Mutations in a nanobody designed against a TusA family sulfurtransferase

The target was a sulfurtransferase TusA family protein from Phyllobacteriaceae: MKTLDLKGLKCPLPVLRLRRYLRDHAKIGEQIEVMTTDPMAQLDIPHFCNEFNQKLISSSVDKDGHVFIVEKLTDTTKDE

The starting nanobody, numbered sequentially along its chain, was: EVQLVESGGGLVQAGGSLRLSCVASGITSRILYWAWYRQPPGNERDWVATIAPFWTRYADSVKGRFTVSRDNAKNTLYLQMNSLEPEDTATYYCWDGFREIWGQGTLVTVSS

Predicted structure:
């Protein structure tokens, strides 16, 4: 499972990095661990998954922040 | 085809105000993460402010003086800059986070 260590990054950087990884590297069905510390990631990551039809597998609290597991269900759609 | 175009820059005295605009064209869906950055002469591009679906944030150096807002009907992002200081002198750029595109910039010069 790929881990995106995005601790210390201020929003919106974590969600933008997740989208870039899903667009450029991830295969459909791949699960990605996303590690964050900015509290706004709790709004951005779930919203992104909903808007771009990806699966939010889990969302959990870690010592310093929030850890998400995301599954790529579809290619990320740009402005079409 | 998607373009961001900034305007409203100019020369202003310290303590003054300016309002910048950034017009988006060629898009079919609204910009979700829309931001202002600035590049002071001879320096790196620094983040200024972001407007997002559920939050708005500012760099500490501009909190209380700058306000970011948007008009979705006009596809326009605004930056209201009050109490300007010489340190605010920079080229100001708008940025679409998901499309990863930049505008051409608008120069703001604050004289002491």
């Amino acid at each position: 499972m790929k881990t995106l260590d995005l601790k210390g990054l201020k929003c919106p950087l974590p969600v933008l990095r997740l989208r870039r990884y899903l667009r450029d590297h991830a295969k459909i069905g791949e699960q990605i661990e996303v590690m964050t510390t900015d509290p706004m990631a709790q709004l951005d990551i779930p919203h992104f998954c909903n808007e771009f039809n990806q699966k939010l597998i889990s969302s959990s609290v870690d010592k310093d922040g929030h850890v998400f597991i995301v599954e790529k269900l579809t290619d990320t759609t740009k402005d079409e | 085809e998607v373009q961001l175009v900034e305007s409203g820059g100019g020369l202003v005295q310290a303590g003054g105000s300016l309002r910048l605009s950034c017009v988006a064209s060629g898009i079919t869906s609204r910009i979700l993460y829309w931001a202002w950055y600035r590049q002071p002469p001879g320096n790196e591009r620094d983040w200024v402010a972001t407007i997002a679906p559920f939050w708005t944030r500012y760099a500490d150096s501009v909190k209380g003086r700058f306000t970011v807002s948007r008009d979705n009907a006009k596809n326009t992002l605004y930056l209201q800059m009050n109490s300007l200081e010489p340190e605010d002198t920079a080229t100001y750029y708008c940025w679409d986070g998901f499309r990863e595109i930049w505008g051409q910039g608008t120069l703001v010069t604050v004289s002491s």

All structures and effects described here came from computational prediction, and none was confirmed by experiment.

Round 1 introduced T50S in CDR2, which was predicted to diminish binding. The binder's Thr50 had made no consistent contact, and serine, one methyl group smaller, only grazed target Pro12. These contacts did not explain the loss, and the starting design remained the parent.

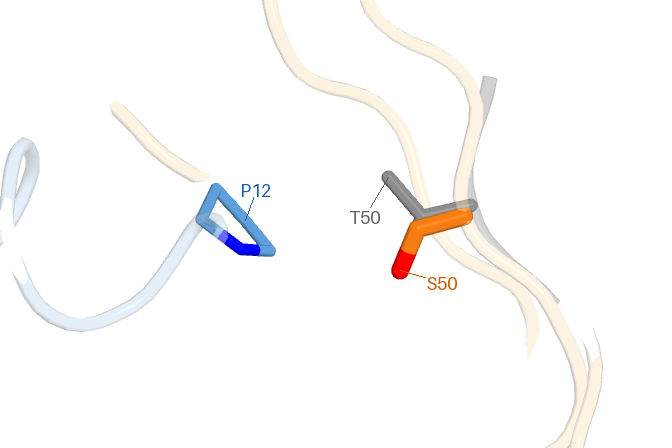
T50S near target Pro12, with the old side chain in gray, the new one in orange and target residues in blue. Dashes in these pictures mark polar contacts in a single prediction; only those that persist from model to model count as bonds in the text.

Round 2 combined Y33M, T50R and F98L, and the variant was expected to be a far weaker binder. In the parent, Tyr33 of CDR1 lay against target Pro12, Val15 and Asp44 and hydrogen-bonded to Asp44. Phe98 of CDR3 covered target Val15, Leu16, Arg19, Phe48 and Phe52. The variant lost both rings and gained a long, charged side chain at position 50. It could not be placed reliably on the target, so the responsible mutation was unclear.

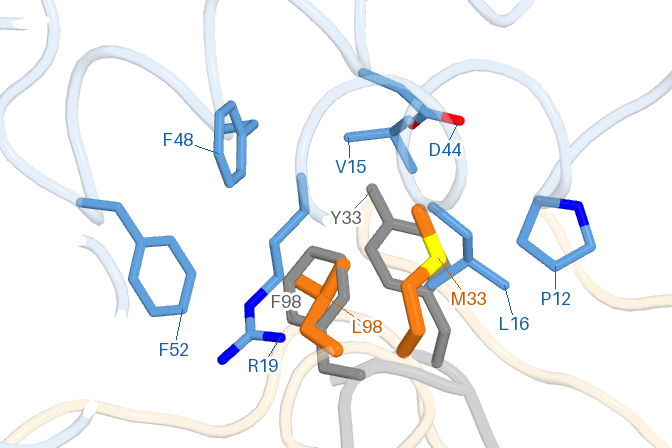
F98L and Y33M with target Pro12, Val15, Leu16, Arg19, Asp44, Phe48 and Phe52.

In round 3, Y33R, G97S and F98W were together predicted to diminish binding sharply. The binder's Gly97 had only brushed target Leu16 and Arg19. Again no dependable complex emerged. A charge beside target Pro12 and Val15, or extra bulk at positions 97 and 98, may have suited this largely hydrophobic surface poorly. The parent was kept.

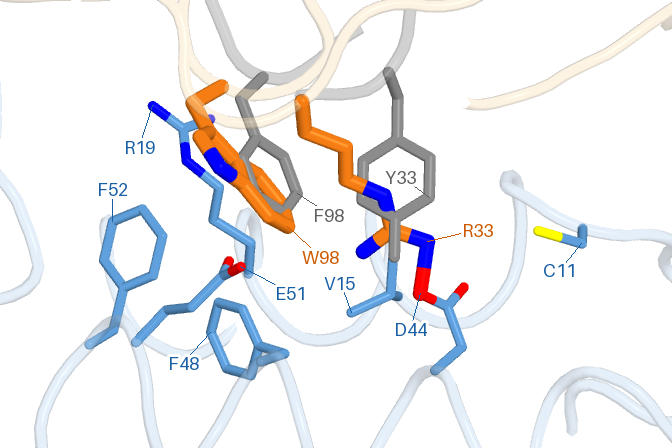
F98W and Y33R with target Val15, Arg19, Asp44, Phe48 and Phe52.

Round 4 paired G26K with R57Y and gave what was expected to be a weaker binder. Position 26 in CDR1 made no lasting contact as either residue. In CDR2, Arg57 had formed a salt bridge with target Asp38 and rested on Met40, whereas tyrosine lay against Cys11 and Pro12. The binder's Trp55 also lost its contact with Pro12 and its hydrogen bond to Asp44. New packing, including binder Leu32 on target Glu51 and Trp55 on target Leu43, apparently did not make up for the lost polar bonds, and the pair was dropped.

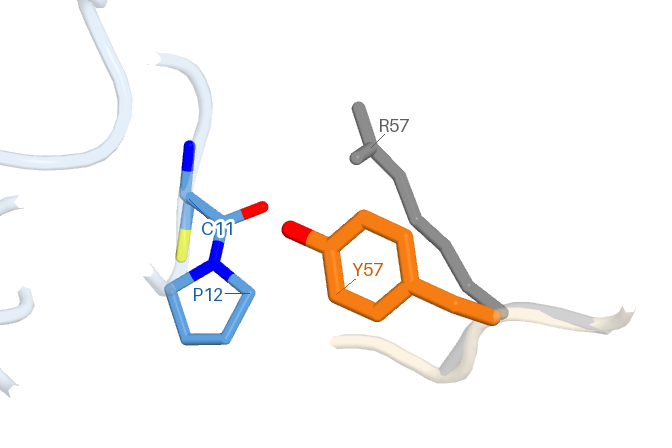
R57Y beside target Cys11 and Pro12, with the old binder laid onto the new pose.

Y33T, tested alone in round 5, was predicted to diminish binding. Threonine kept the contact with target Pro12 but reached neither Val15 nor Asp44, and the tyrosine's hydrogen bond disappeared. Although binder Leu32 gained packing on target Glu51 and Arg57 bonded to the backbone of target Cys11, the mutation was not retained. A short side chain probably left too much of this site unfilled.

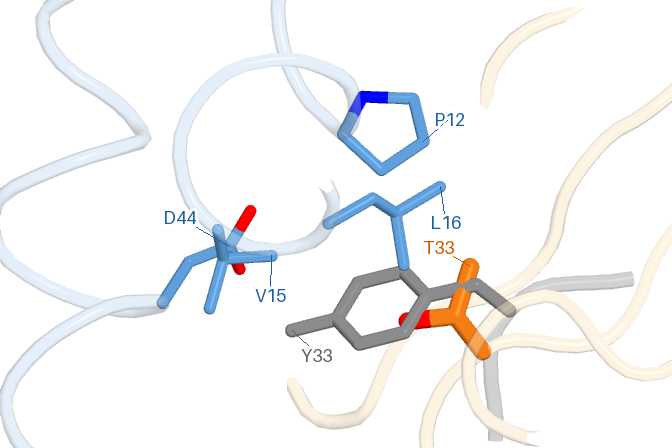
Y33T with target Pro12, Val15, Leu16 and Asp44.

Round 6 made the CDR1 mutation T28K, which was predicted to boost binding. Thr28 had made only glancing contact with Asp79 and Glu80 at the target's acidic C-terminus. Lys28 packed against Asp79 and hydrogen-bonded to it through the binder's backbone. Its length and positive charge plausibly suited this region, although it formed no salt bridge. This variant became the parent.

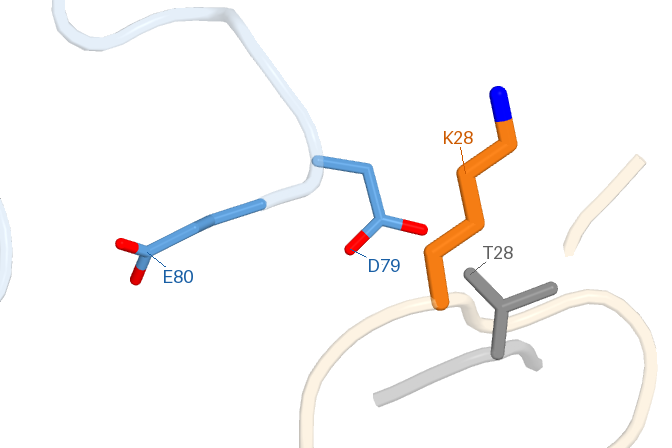
T28K beside target Asp79 and Glu80.

With Y33F and W55Y, the round 7 variant was expected to be a stronger binder. The binder's Phe33 gave up the hydrogen bond to target Asp44 but kept its packing on Pro12, Val15 and Asp44 and added Leu16. Tyr55 in CDR2 no longer reached target Pro12, yet preserved the tryptophan's contacts with Cys11 and Met40 and its hydrogen bond to Asp44. The ring at position 33 therefore seemed to matter more than its hydroxyl, at least while position 55 supplied a donor for Asp44. The two effects were not separated, and both mutations were carried forward.

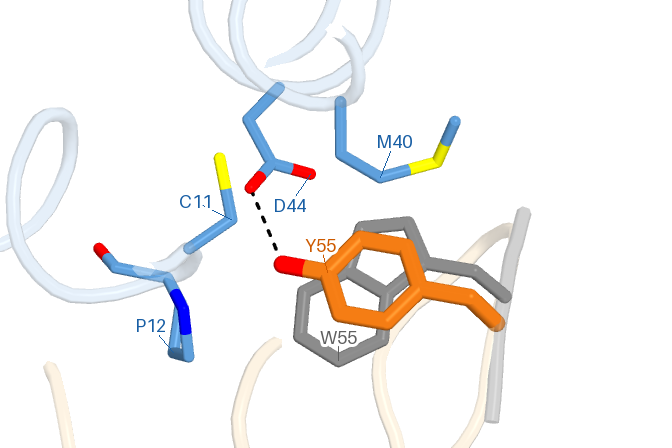
W55Y with target Cys11, Pro12, Met40 and Asp44.

In round 8, E100L in CDR3 was predicted to diminish binding severely. The binder's Glu100 had formed salt bridges with Arg20 and Arg23, which lie about one helical turn apart on the target. Leucine merely rested against Arg23, and binder Lys28 lost its backbone bond to target Asp79. This single mutation suggested that hydrophobic contact was a poor substitute for a negative charge beside the two arginines, and Glu100 stayed.

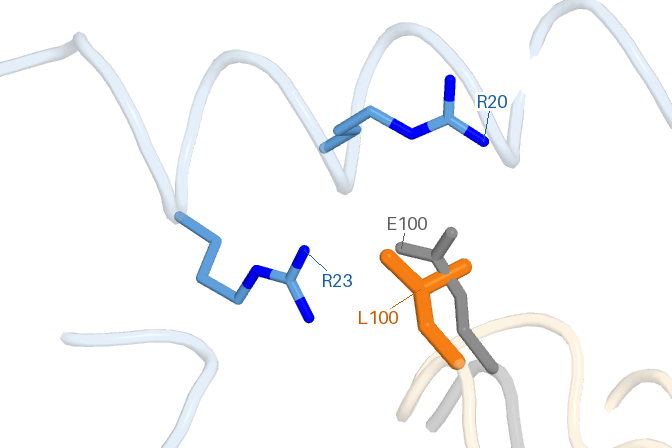
E100L facing target Arg20 and Arg23.

Round 9 changed three adjacent CDR3 residues with F98I, R99D and E100Q, and a weaker binder was expected. Ile98 kept most of the phenylalanine's contacts, including a backbone hydrogen bond to target Arg19, but missed Val15. Reversing the charge at position 99 exchanged a salt bridge with target Asp79 for one with Arg19. Neutral Gln100 made a hydrogen bond to target Arg23 in place of the glutamate's salt bridges, and binder Lys28 again lost its bond to Asp79. The loss of charge pairing at position 100 may have contributed, as in round 8. The parent was unchanged.

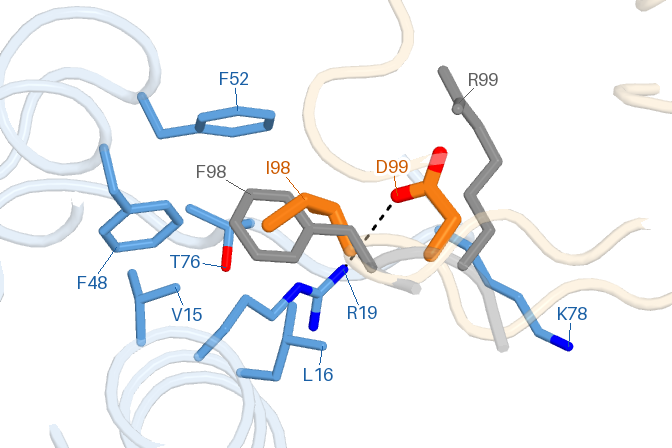
F98I and R99D with target Val15, Leu16, Arg19, Phe48 and Phe52.

S29L and G97I, made together in round 10, were predicted to diminish binding greatly. Ser29 in CDR1 had hydrogen-bonded to target Asp79 through both side chain and backbone, and leucine traded these bonds for packing on Phe52. Ile97 pressed against target Leu16, which glycine had scarcely touched, while binder Phe33 lost its own contact with Leu16. The branched side chain may thus have crowded a site that was already well filled. Neither mutation was adopted in this round.

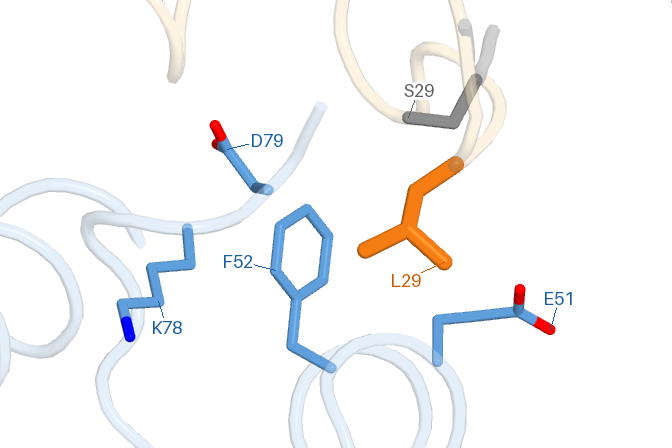
S29L with target Glu51, Phe52, Lys78 and Asp79.

Round 11 combined F33W with F54I, yielding a variant expected to be a much weaker binder. Trp33 kept all of the phenylalanine's contacts, added target His47 and Phe48, and hydrogen-bonded to Asp44. In CDR2, however, Phe54 had spanned target Leu43 and His47, and isoleucine reached only Leu43. The binder also lost the bond from Lys28 to Asp79 and the contacts of Tyr55 and Arg57 with target Cys11. Either the bulkier ring at 33 or the missing ring at 54 could have shifted the fit, and the variant was discarded.

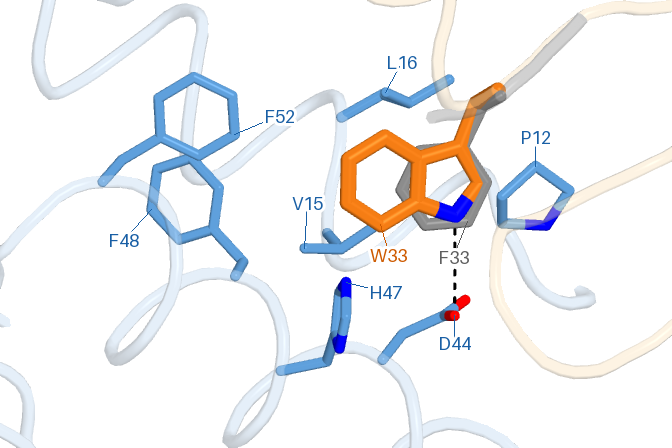
F33W with target Pro12, Val15, Leu16, Asp44, His47 and Phe48.

In round 12, F54L and F98L were predicted to diminish binding substantially. Like isoleucine, Leu54 touched target Leu43 but not His47. Leu98 lost target Val15 while keeping Leu16, Arg19, Phe48, Phe52 and the backbone bond to Arg19. Elsewhere, binder Tyr55 came away from target Cys11 and Leu32 gained contact with His47. The parallel with round 11 hinted that His47 was best met by a flat ring at position 54. The parent was retained.

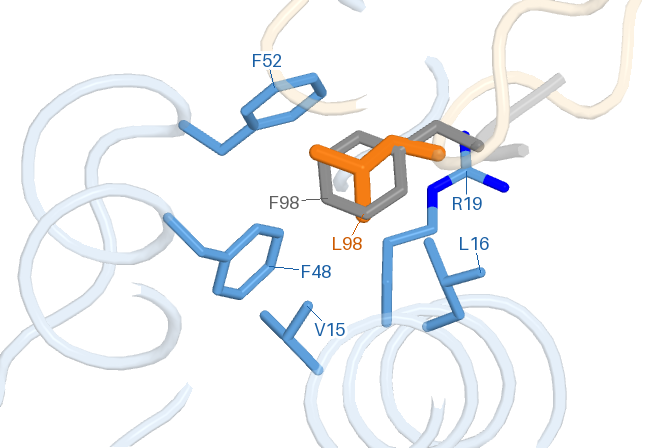
F98L with target Val15, Leu16, Arg19, Phe48 and Phe52.

Round 13 brought together S29L, R57K and F98L, and the combination was predicted to boost binding. Leu29 packed on target Phe52 and this time kept its backbone hydrogen bond to Asp79. Lys57 preserved both the arginine's charge and its bond to the backbone of target Cys11. Leu98 lost target Val15 and the backbone bond to Arg19 but held the remaining contacts, and binder Leu32 gained target His47. No one mutation could be credited, although leucine was evidently acceptable at 29 and 98. That cast suspicion on G97I in round 10 and F54L in round 12. The triple mutant became the parent.

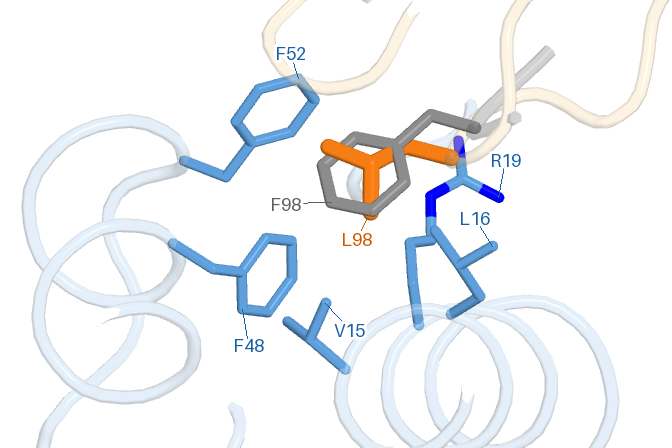
F98L among target Val15, Leu16, Arg19, Phe48 and Phe52.

The round 14 variant, carrying K28G and F33A, was expected to be a far weaker binder. It had no trustworthy modelled pose and was not kept. Glycine removed the side chain that had packed on target Asp79, and alanine removed the ring that had covered Pro12, Val15, Leu16 and Asp44. Both could plausibly have hurt, given the single mutations of rounds 5 and 6.

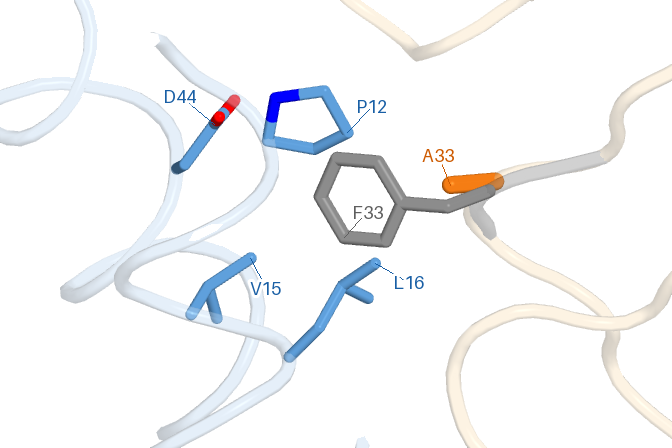
F33A with target Pro12, Val15, Leu16 and Asp44, with the variant laid onto the earlier design's pose.

For L32A and Y55N in round 15, binding was predicted to diminish steeply. In the parent, Leu32 of CDR1 lay along target His47, Glu51 and Phe52, and Tyr55 covered Cys11 and Met40 while bonding to Asp44. The variant's position on the target was uncertain. Both replacements were probably too small to cover the same surfaces, even though asparagine can donate hydrogen bonds, and neither was retained.

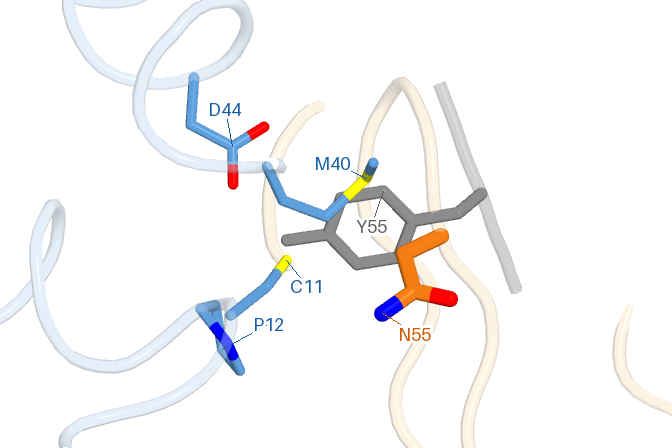
Y55N with target Cys11, Pro12, Met40 and Asp44.

Round 16 introduced L29Q, L32T and K57D, which were expected to make a much weaker binder. Gln29 kept the leucine's contacts and added a hydrogen bond to the backbone of target Glu51. Thr32 also bonded to Glu51 but lost His47 and Phe52. Asp57 exchanged the bond to the backbone of target Cys11 for a salt bridge with Lys10. The new polar bonds, which must compete with water, apparently did not repay the lost interactions, so the parent stood.

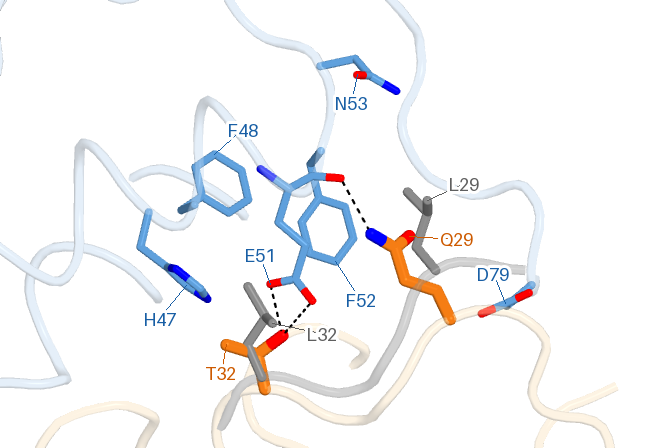
L29Q and L32T with target His47, Glu51, Phe52 and Asp79.

In round 17, L32Y and P53S were predicted to diminish binding markedly. The binder's Leu32 and Pro53, the latter in CDR2, had both rested on target His47. No reliable arrangement was found for the variant, which was rejected. Tyrosine may have been too large for the leucine's site, or serine may have loosened a loop that proline had stiffened.

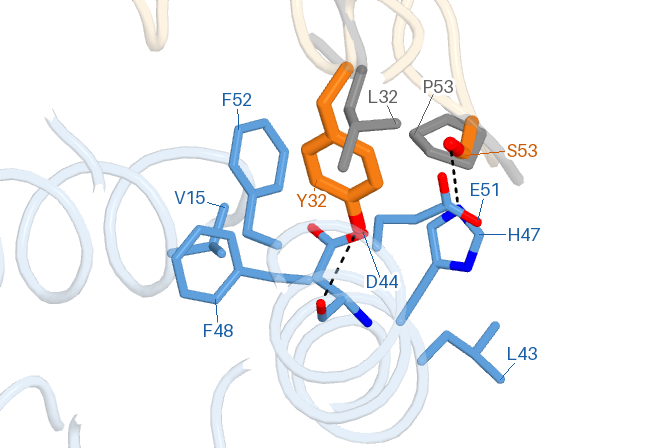
L32Y and P53S with target Leu43, His47, Phe48, Glu51 and Phe52.

The best design overall came from round 13 and carried T28K, S29L, Y33F, W55Y, R57K and F98L. Its interface was modelled with confidence, and it was expected to be a far stronger binder than the starting nanobody.

Its sequence was: EVQLVESGGGLVQAGGSLRLSCVASGIKLRILFWAWYRQPPGNERDWVATIAPFYTKYADSVKGRFTVSRDNAKNTLYLQMNSLEPEDTATYYCWDGLREIWGQGTLVTVSS

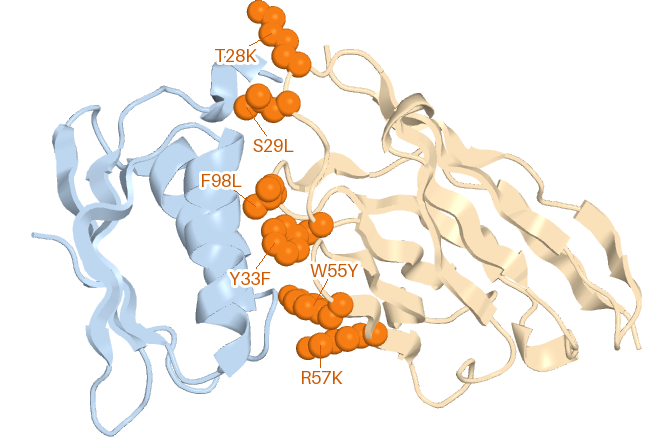
The final complex, with the target in pale blue, the binder in pale orange and the side chains that differ from the start as orange spheres.

Overall, the predictions favored a hydrophobic core of well-matched side chains. At binder position 33, phenylalanine or tyrosine covered target Pro12 and Val15. Phe54 spanned target Leu43 and His47, and position 55 suited an aromatic hydrogen-bond donor facing target Cys11, Met40 and Asp44. Leucine or phenylalanine at 98 covered target Leu16, Phe48 and Phe52, with binder Leu29, Leu32, Pro53 and Trp95 extending the packing.

Around this core, the predictions favored complementary charge: binder Glu100 against target Arg20 and Arg23, Lys28 and Arg99 beside target Asp79, Arg30 against target Glu51, and lysine or arginine at 57 bonding to the backbone of target Cys11. They disfavored removing the charge at 100 or shortening the side chain at 33. With less certainty, because these mutations came in combinations, they also disfavored losing the ring at 54 or 55, enlarging Gly97, or replacing Leu32 or Pro53. Added contacts often failed to help when established ones were lost alongside them.